Target, an antibiotic biosynthesis monooxygenase from a Deltaproteobacteria bacterium: MANEKAVLFIGANRPIVGREAEAMALWSETGAWLESQQKAGWFARWDGFWLTPHGGDMNSAFTCYGDRAKLDEWRRTDAFEAWVFRASTCLSDLGVIPGVSYAAASETMARRASAVGANR

Starting design, a minibinder of 69 residues: SRVTRETARRFLRENPQIADFLRDNFGVDFETAVDAVFNYINRTKSGEIEEPYLKYMPGGEQWVRLYRS

Co-folded model of the target and the binder:
């Protein structure tokens, strides 16, 4: 099982005005695309969600969990770059943001606390 | 066969949760949402978008029913 400690967050605001149907098309195709990329081994797991209206502009996101090096390599593939280009034509404020999972960050903090306070 | 604009309007009236999603998340009023639905579903029927992808939109089952109408 590939590790799931690293995250790639792919978020966007509302569709660009006048590009709503293209944004719907993109979102309906993106799920199958992410499934194919997961099966190809770029990451171990993904999820997607639409945000409940919250007074801000962020609307939707996908999260991909995997190995840092593999996710970084994936971002440089032609397939990923083509998706980003297409998304930028129909979604406002697209962000592709690397991160770490909550569980992985919590484990690191626990190990550091143990190393400081005790012989473990 | 293509979905008419009136069928897209009826779809949104019968599925207020989808109309609410489009208003709240895409920022579009009802008539703009009708146009977006009309254009989206007819791109799917023309083969520009494959039918299995409809399941990934909010209301997936209802989009499939609209596609097959």
């Amino acid at each position: 099982m590939a590790n799931e400690k690293a995250v790639l967050f792919i978020g966007a605001n509302r569709p660009i005005v006048g590009r709503e149907a293209e944004a719907m098309a993109l979102w309906s195709e993106t799920g199958a695309w992410l499934e194919s990329q997961q099966k190809a081994g770029w990451f171990a797991r993904w999820d997607g969600f639409w945000l409940t209206p919250h007074g801000g502009d962020m609307n939707s996101a996908f999260t991909c969990y995997g190995d840092r090096a593999k996710l970084d390599e994936w971002r440089r593939t032609d397939a990923f770059e083509a998706w980003v280009f297409r998304a930028s034509t129909c979604l406002s404020d697209l962000g592709v943001i690397p991160g770490v999972s909550y569980a992985a960050a919590s484990e690191t903090m626990a190990r550091r606390a143990s190393a400081v306070g005790a012989n473990r | 066969s293509r979905v008419t604009r009136e069928t897209a309007r009826r779809f949104l009236r019968e599925n207020p949760q989808i109309a609410d999603f489009l208003r709240d998340n895409f920022g579009v009023d009802f008539e703009t949402a009708v146009d977006a639905v009309f254009n989206y579903i007819n791109r799917t029927k023309s083969g520009e978008i494959e039918e299995p992808y409809l399941k990934y939109m909010p209301g997936g089952e209802q989009w499939v029913r609209l596609y097959r109408s």

The target site has a helical face running from Glu20 to Glu35, where Met24, Trp27 and several alanines lie among glutamates and Ser28. Nearby are the strand residues Trp46, Trp50 and Asn59 and the loop residues Arg14, Pro15, Leu51 and Pro53. Every structure here is predicted, and every effect on binding is a computed judgement of the interface, with nothing measured. The starting design has no reliable placement on the target.

What does p.Tyr40Glu, in the binder's third helix, do to the starting design?

Result: The modelled interface deteriorates. A large aromatic side chain gives way to an acid, but neither version settles on the target, so there are no contacts to explain the difference. The mutation is dropped.

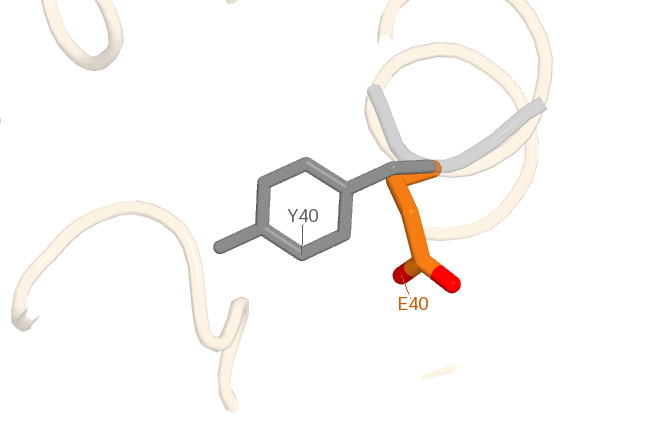
The p.Tyr40Glu site, with the old binder laid onto the new pose and no target residue close enough to draw; in all close-ups the old side chain is gray, the new one orange and target residues blue. Throughout, dashed lines are the polar contacts of just the one model drawn; the text counts only contacts that most of the models share.

How does the starting design respond to p.Phe21Asp, in its second helix?

Result: Here the modelled interface deteriorates, and Phe21 stays. The placement is uncertain with either residue. Replacing a hydrophobic ring with a small charged group could cost packing within the binder or against the target, but these models cannot say which.

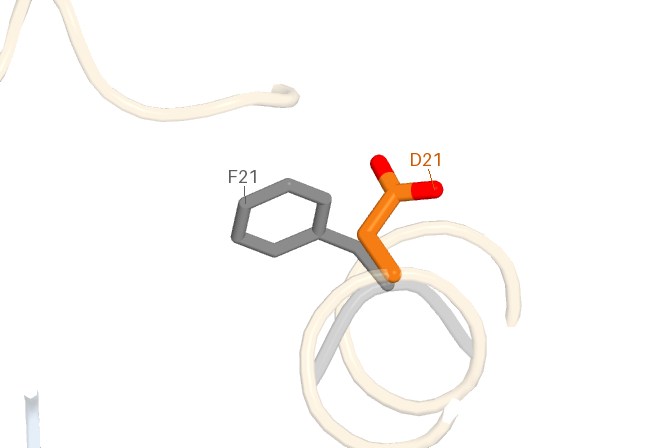
The p.Phe21Asp site, with the old binder laid onto the new pose and no target residue near enough to show.

What follows from p.Tyr53Ser, in the binder's fourth helix?

Result: The modelled interface improves, making this the best design so far. The binder now takes a definite position, with Ser53 lightly brushing the target's Ser28, Glu29 and Ala32. Since serine itself touches so little, the likely benefit is that removing the bulky ring lets the helices approach each other.

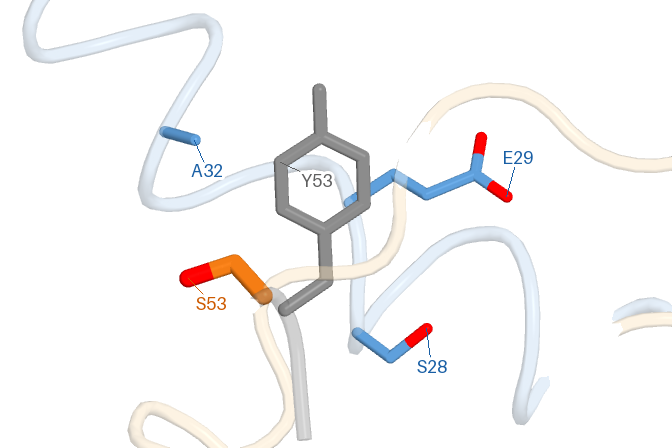
The p.Tyr53Ser mutation beside target Ser28, Glu29 and Ala32.

What happens when p.Leu22Val, in the second helix, is paired with p.Gly27Val, in the following loop?

Result: The modelled interface deteriorates, and both are discarded. Binder Leu22 had rested against target Met24, and Gly27 had grazed Arg14; now the binder has no dependable position. Valine is shorter than leucine and cannot adopt many backbone shapes open to glycine, so either mutation could be responsible.

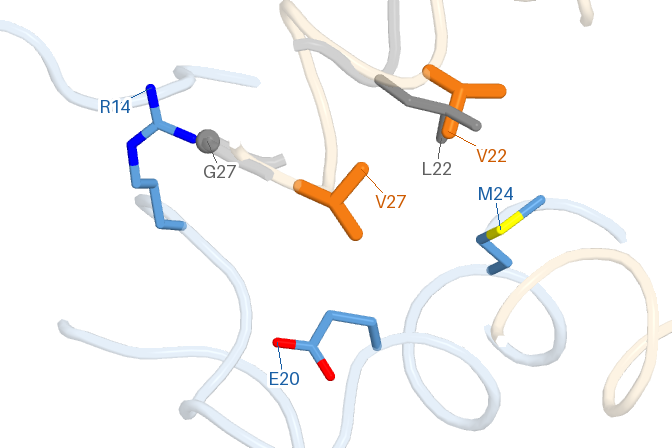
The p.Leu22Val and p.Gly27Val mutations with target Arg14, Glu20 and Met24.

What is the effect of p.Arg43Asn, in the binder's third helix?

Result: With this mutation the modelled interface deteriorates, so Arg43 remains. The arginine lies against target Glu22 and forms a salt bridge with it. Asparagine is shorter and neutral, and losing that charge pair may be why the placement becomes uncertain.

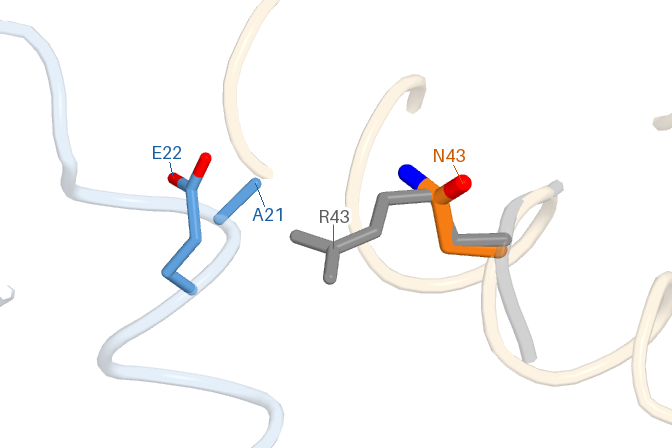
The p.Arg43Asn mutation near target Ala21 and Glu22, with the variant laid onto the earlier design's pose.

How do p.Ala36Val and p.Arg43Lys, in the third helix, fare together with the loop mutation p.Glu50Asp?

Result: The modelled interface improves, and all three enter the best design so far. Binder Ala36 only skimmed target Glu20, Ala21 and Met24, whereas the larger valine sits against Glu20. Lys43 keeps the salt bridge to Glu22. Binder Glu50 had lain against target Glu29 and hydrogen-bonded to it through the backbone; Asp50 makes no lasting contact, which may ease repulsion between acids.

Elsewhere, binder Met57 reaches target Trp50 and binder Tyr40 leaves Ala21. The gain cannot be assigned to any one mutation.

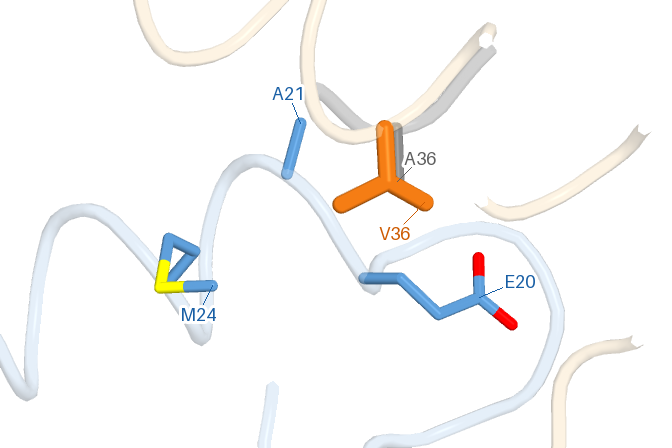
The p.Ala36Val mutation with target Glu20, Ala21 and Met24.

What does p.Tyr40Glu do in this background?

Result: The modelled interface holds roughly level, and the mutation is not kept. Binder Tyr40 covers target Met24, Ala25 and Ser28 and hydrogen-bonds to Ser28. Glu40 instead touches Ala25 and Glu29, bringing like charges close together.

The second helix also rearranges. Binder Leu22 gains target Met24, Phe26 gains Trp50, and Asn25 gains a backbone hydrogen bond to Asn59, while earlier bonds to Arg14, Leu51 and Asn59 disappear. The new packing may offset the losses.

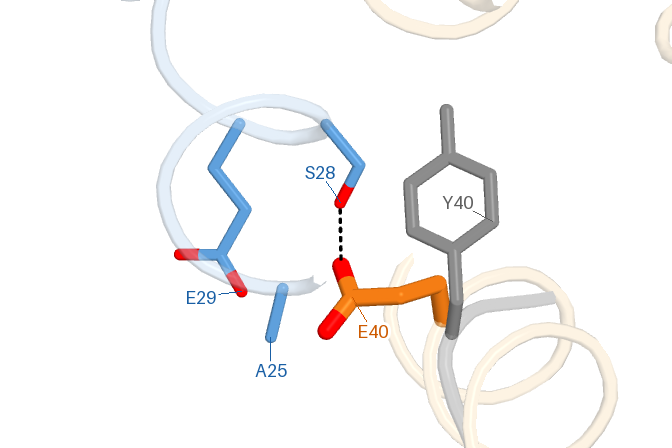
The p.Tyr40Glu mutation near target Ala25, Ser28 and Glu29, with the old binder laid onto the new pose.

What comes of combining p.Asn25His in the second helix, p.Ile49Met in a loop and p.Pro52Glu in the fourth helix?

Result: The modelled interface is essentially unchanged, so the set is left behind. Like Asn25, binder His25 hydrogen-bonds to target Asn59 and the Leu51 backbone, but it adds a backbone bond to Asn59 and lays its ring against Trp50 and Pro53. Met49 reaches target Ala25, Ser28 and Glu29, where Ile49 had no persistent contact. Position 52 stays clear of the target.

Binder Leu22, Phe26 and Val36 also gain packing, while Ser53 loses a hydrogen bond to the backbone of target Ser28. A fuller set of contacts need not mean stronger predicted binding.

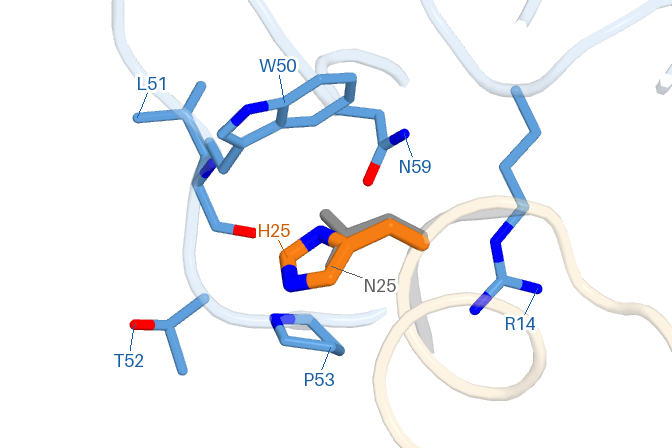
The p.Asn25His mutation with target Arg14, Trp50, Leu51, Thr52, Pro53 and Asn59.

And what of p.Asn25His and p.Pro52Glu as a pair?

Result: The modelled interface improves, and the pair joins the best design so far. His25 gives up the asparagine's bond to target Leu51, but nestles against Trp50, Pro53 and Asn59 and bonds to Asn59 through both side chain and backbone. Histidine plausibly suits this spot because it offers a flat ring as well as polar atoms. Glu52 has no steady target contact, though replacing proline could alter its helix, so the credit cannot be divided.

Binder Phe26, Val36 and Asn39 gain packing on target Trp50, Met24 and Ala21 respectively, while Tyr40, Ser53 and Met57 each give up some contact. Comparison with the previous candidate suggests that Met49 was cancelling the benefit.

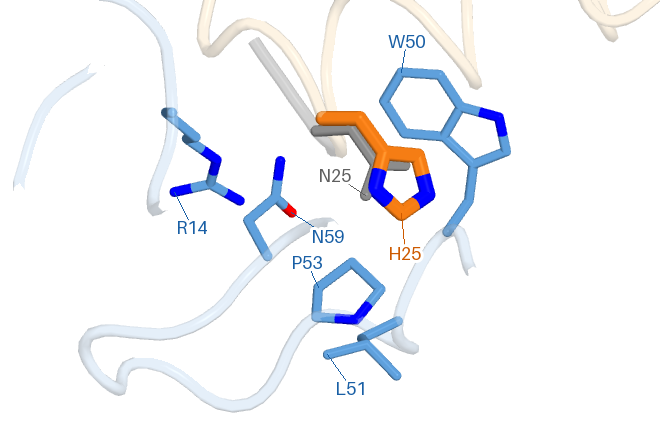
The p.Asn25His mutation with target Arg14, Trp50, Leu51, Pro53 and Asn59.

How does the design take p.Glu31Asp, in its third helix?

Result: The modelled interface deteriorates, and Glu31 is retained. Neither acid contacts the target consistently, yet binder Ser53 loses its backbone hydrogen bond to target Ser28. Aspartate is less favorable in helices, so an indirect shift is possible, but the local contacts offer no explanation.

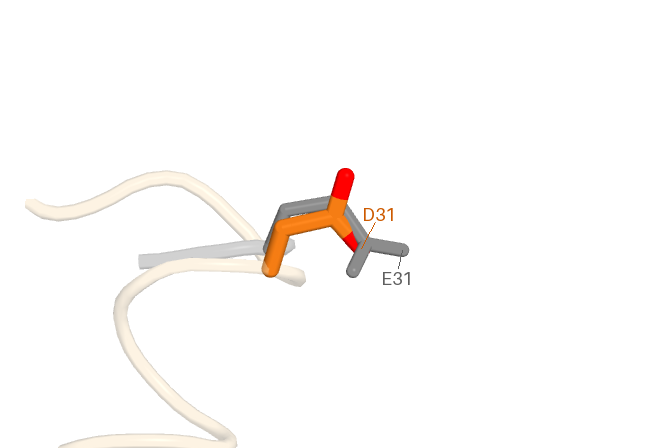
The p.Glu31Asp site, with no target residue close enough to draw.

What do p.Leu22Asn, p.His25Asn and p.Phe26Met do together in the second helix?

Result: The modelled interface deteriorates sharply, and none is kept. The binder no longer has a well-defined position. Leu22 had only grazed target Met24, but His25 had engaged Trp50, Pro53 and Asn59, and Phe26 had fitted among Pro15, Glu20, Ala23, Met24 and Trp50. Removing both rings probably weakens this patch, although the polar residue at position 22 may also contribute.

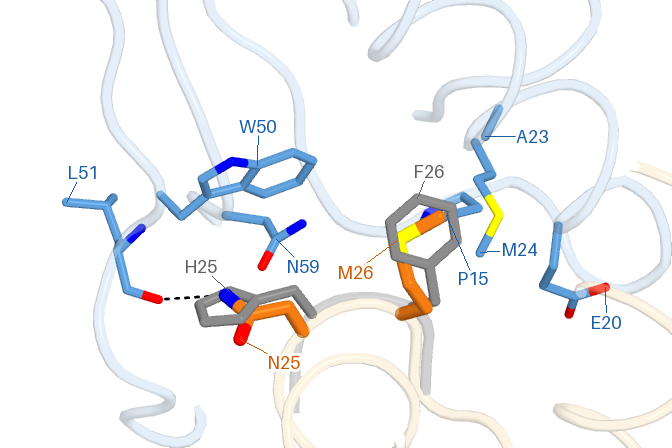
The p.His25Asn and p.Phe26Met mutations with target Pro15, Glu20, Ala23, Met24, Trp50, Leu51 and Asn59.

Where does p.Asp24Glu, also in the second helix, take the design?

Result: The modelled interface improves, and Glu24 is carried into the best design so far. Both residues make a backbone hydrogen bond to target Arg14 and lean on Pro53, so the contacts do not account for the gain. Glutamate's greater preference for helices is one possible reason.

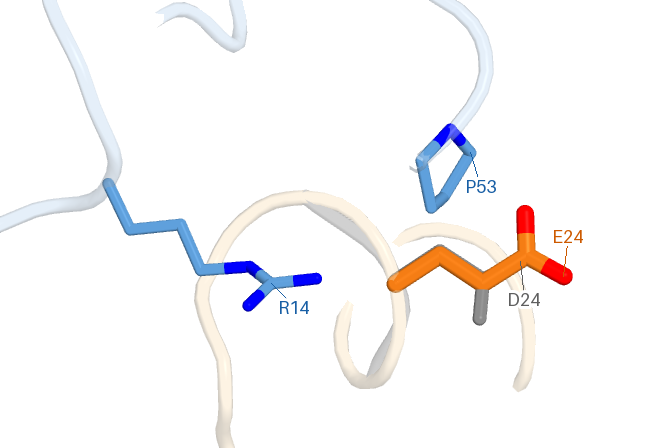
The p.Asp24Glu mutation beside target Arg14 and Pro53.

What happens with p.Tyr40Glu and p.Ile49Met together?

Result: The modelled interface deteriorates greatly, and the pair is rejected. In the best design so far, binder Tyr40 rests on target Met24 and Ser28 and hydrogen-bonds to the serine, while Ile49 now lies against Ala25 and Glu29. Altering both neighbors on the target helix leaves no trustworthy placement, and this candidate cannot separate their effects.

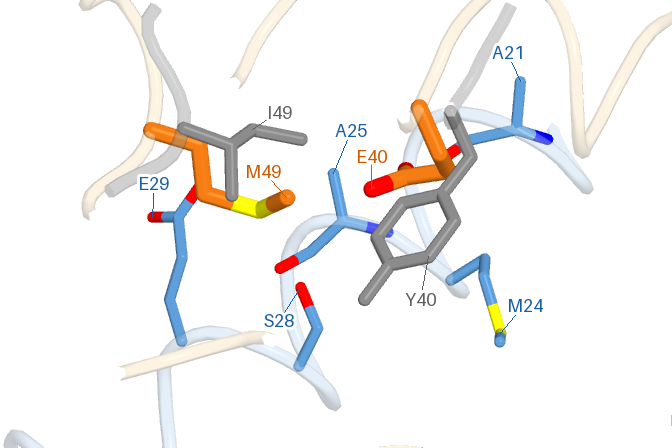
The p.Tyr40Glu and p.Ile49Met mutations with target Ala21, Met24, Ala25, Ser28 and Glu29.

What does p.Tyr40Glu do by itself at this stage?

Result: By a wide margin, the modelled interface deteriorates, so Tyr40 stays. Glu40 trades the tyrosine's contacts with target Met24 and Ser28 for Ala25 and the like-charged Glu29. Binder Asn39, Ile49 and Ser53 also lose contacts, despite new packing by Leu22, Phe26 and Val28.

The same mutation was about neutral earlier, with the same charge pairing, so repulsion alone is an incomplete explanation. The present arrangement seems to depend more heavily on the tyrosine.

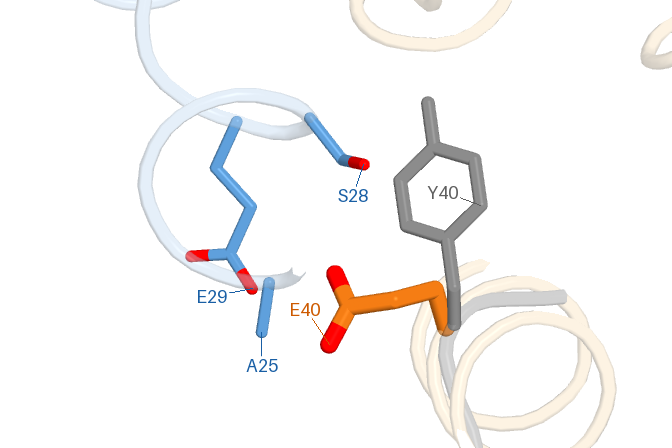
The p.Tyr40Glu mutation near target Ala25, Ser28 and Glu29, with the old binder laid onto the new pose.

And how does p.Ile49Met fare alone?

Result: The modelled interface deteriorates markedly, and Ile49 is kept. Methionine retains target Ala25 and Glu29 and extends to Ser28. Binder Leu22, His25 and Tyr40 gain contacts, but His25 loses its packing against target Asn59, Phe26 leaves Ala23, and Asn39 leaves Ala21. The longer, more flexible side chain may nudge the binder out of its better fit, consistent with its apparent cost alongside p.Asn25His and p.Pro52Glu.

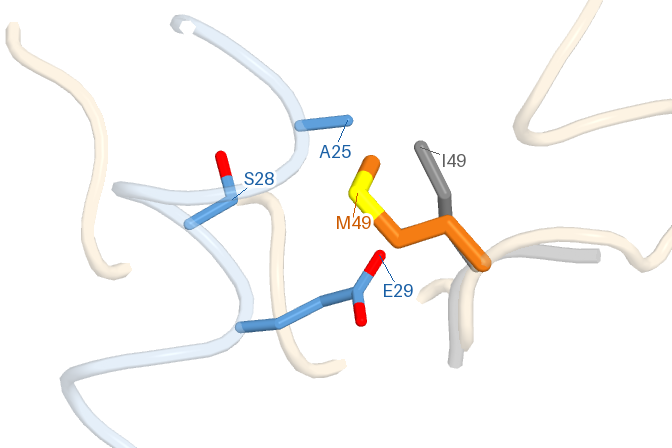
The p.Ile49Met mutation with target Ala25, Ser28 and Glu29.

What follows from the loop mutation p.Val28His together with p.Tyr56Gln in the fourth helix?

Result: The modelled interface deteriorates substantially, and neither is adopted. Binder Val28 sat against target Glu20, whereas His28 merely brushes Arg14. Tyr56 covered target Gly31 and Ala32, small residues that leave room for a ring, while Gln56 touches Ser28 instead.

Binder Tyr40 loses its hydrogen bond to Ser28, and His25 and Asn39 lose packing, although Leu22 and Tyr40 gain some. Either mutation, or both, could drive the decline.

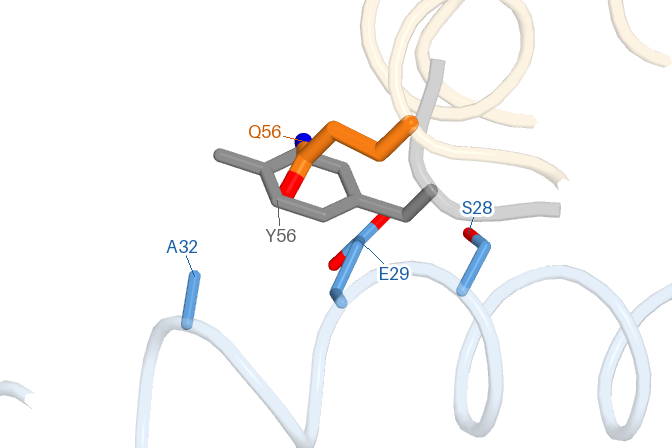
The p.Tyr56Gln mutation with target Ser28, Glu29 and Ala32.

The best design overall carries p.Asp24Glu, p.Asn25His, p.Ala36Val, p.Arg43Lys, p.Glu50Asp, p.Pro52Glu and p.Tyr53Ser. Its predicted interface is far better than the starting design's and is modelled with confidence.

Final design: SRVTRETARRFLRENPQIADFLREHFGVDFETAVDVVFNYINKTKSGEIDEESLKYMPGGEQWVRLYRS

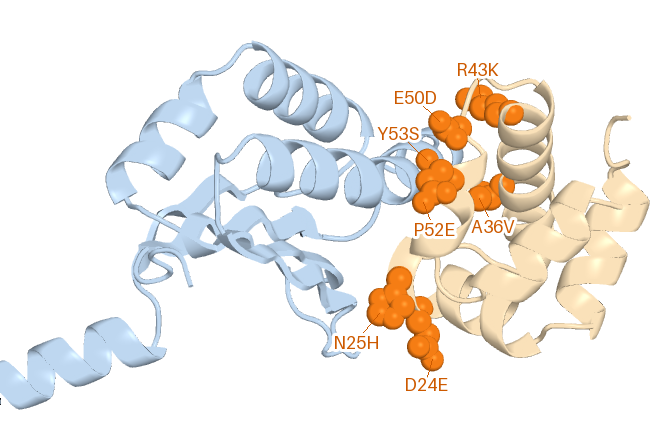
The whole final complex, with the target pale blue, the binder pale orange and side chains that differ from the start shown as orange spheres.

What, then, does this target want from a binder?

The predictions favor hydrophobic cover around target Met24 and Trp50. Binder Phe26 touches both; Val36, Tyr40, Met57 and Trp63 gather around Met24; and Phe21, His25 and Pro58 meet Trp50. A ring that can also hydrogen-bond appears suited to position 25, facing target Asn59, and to position 40, facing Ser28. Glutamate is preferred to aspartate at position 24, beside target Arg14 and Pro53.

Along the target helix, the models favor a small residue at binder position 53 and isoleucine at 49. Val28 against target Glu20 and Tyr56 over Gly31 and Ala32 are worth preserving, although they were only altered together. A positive side chain at 43 is supported by the earlier poses, though its salt bridge is not among the final contacts.

The predictions argue against acids at binder positions 21 and 40, methionine at 49, tyrosine at 53 and aspartate at 31, and against changing Leu22 together with Gly27 or with the rings at 25 and 26.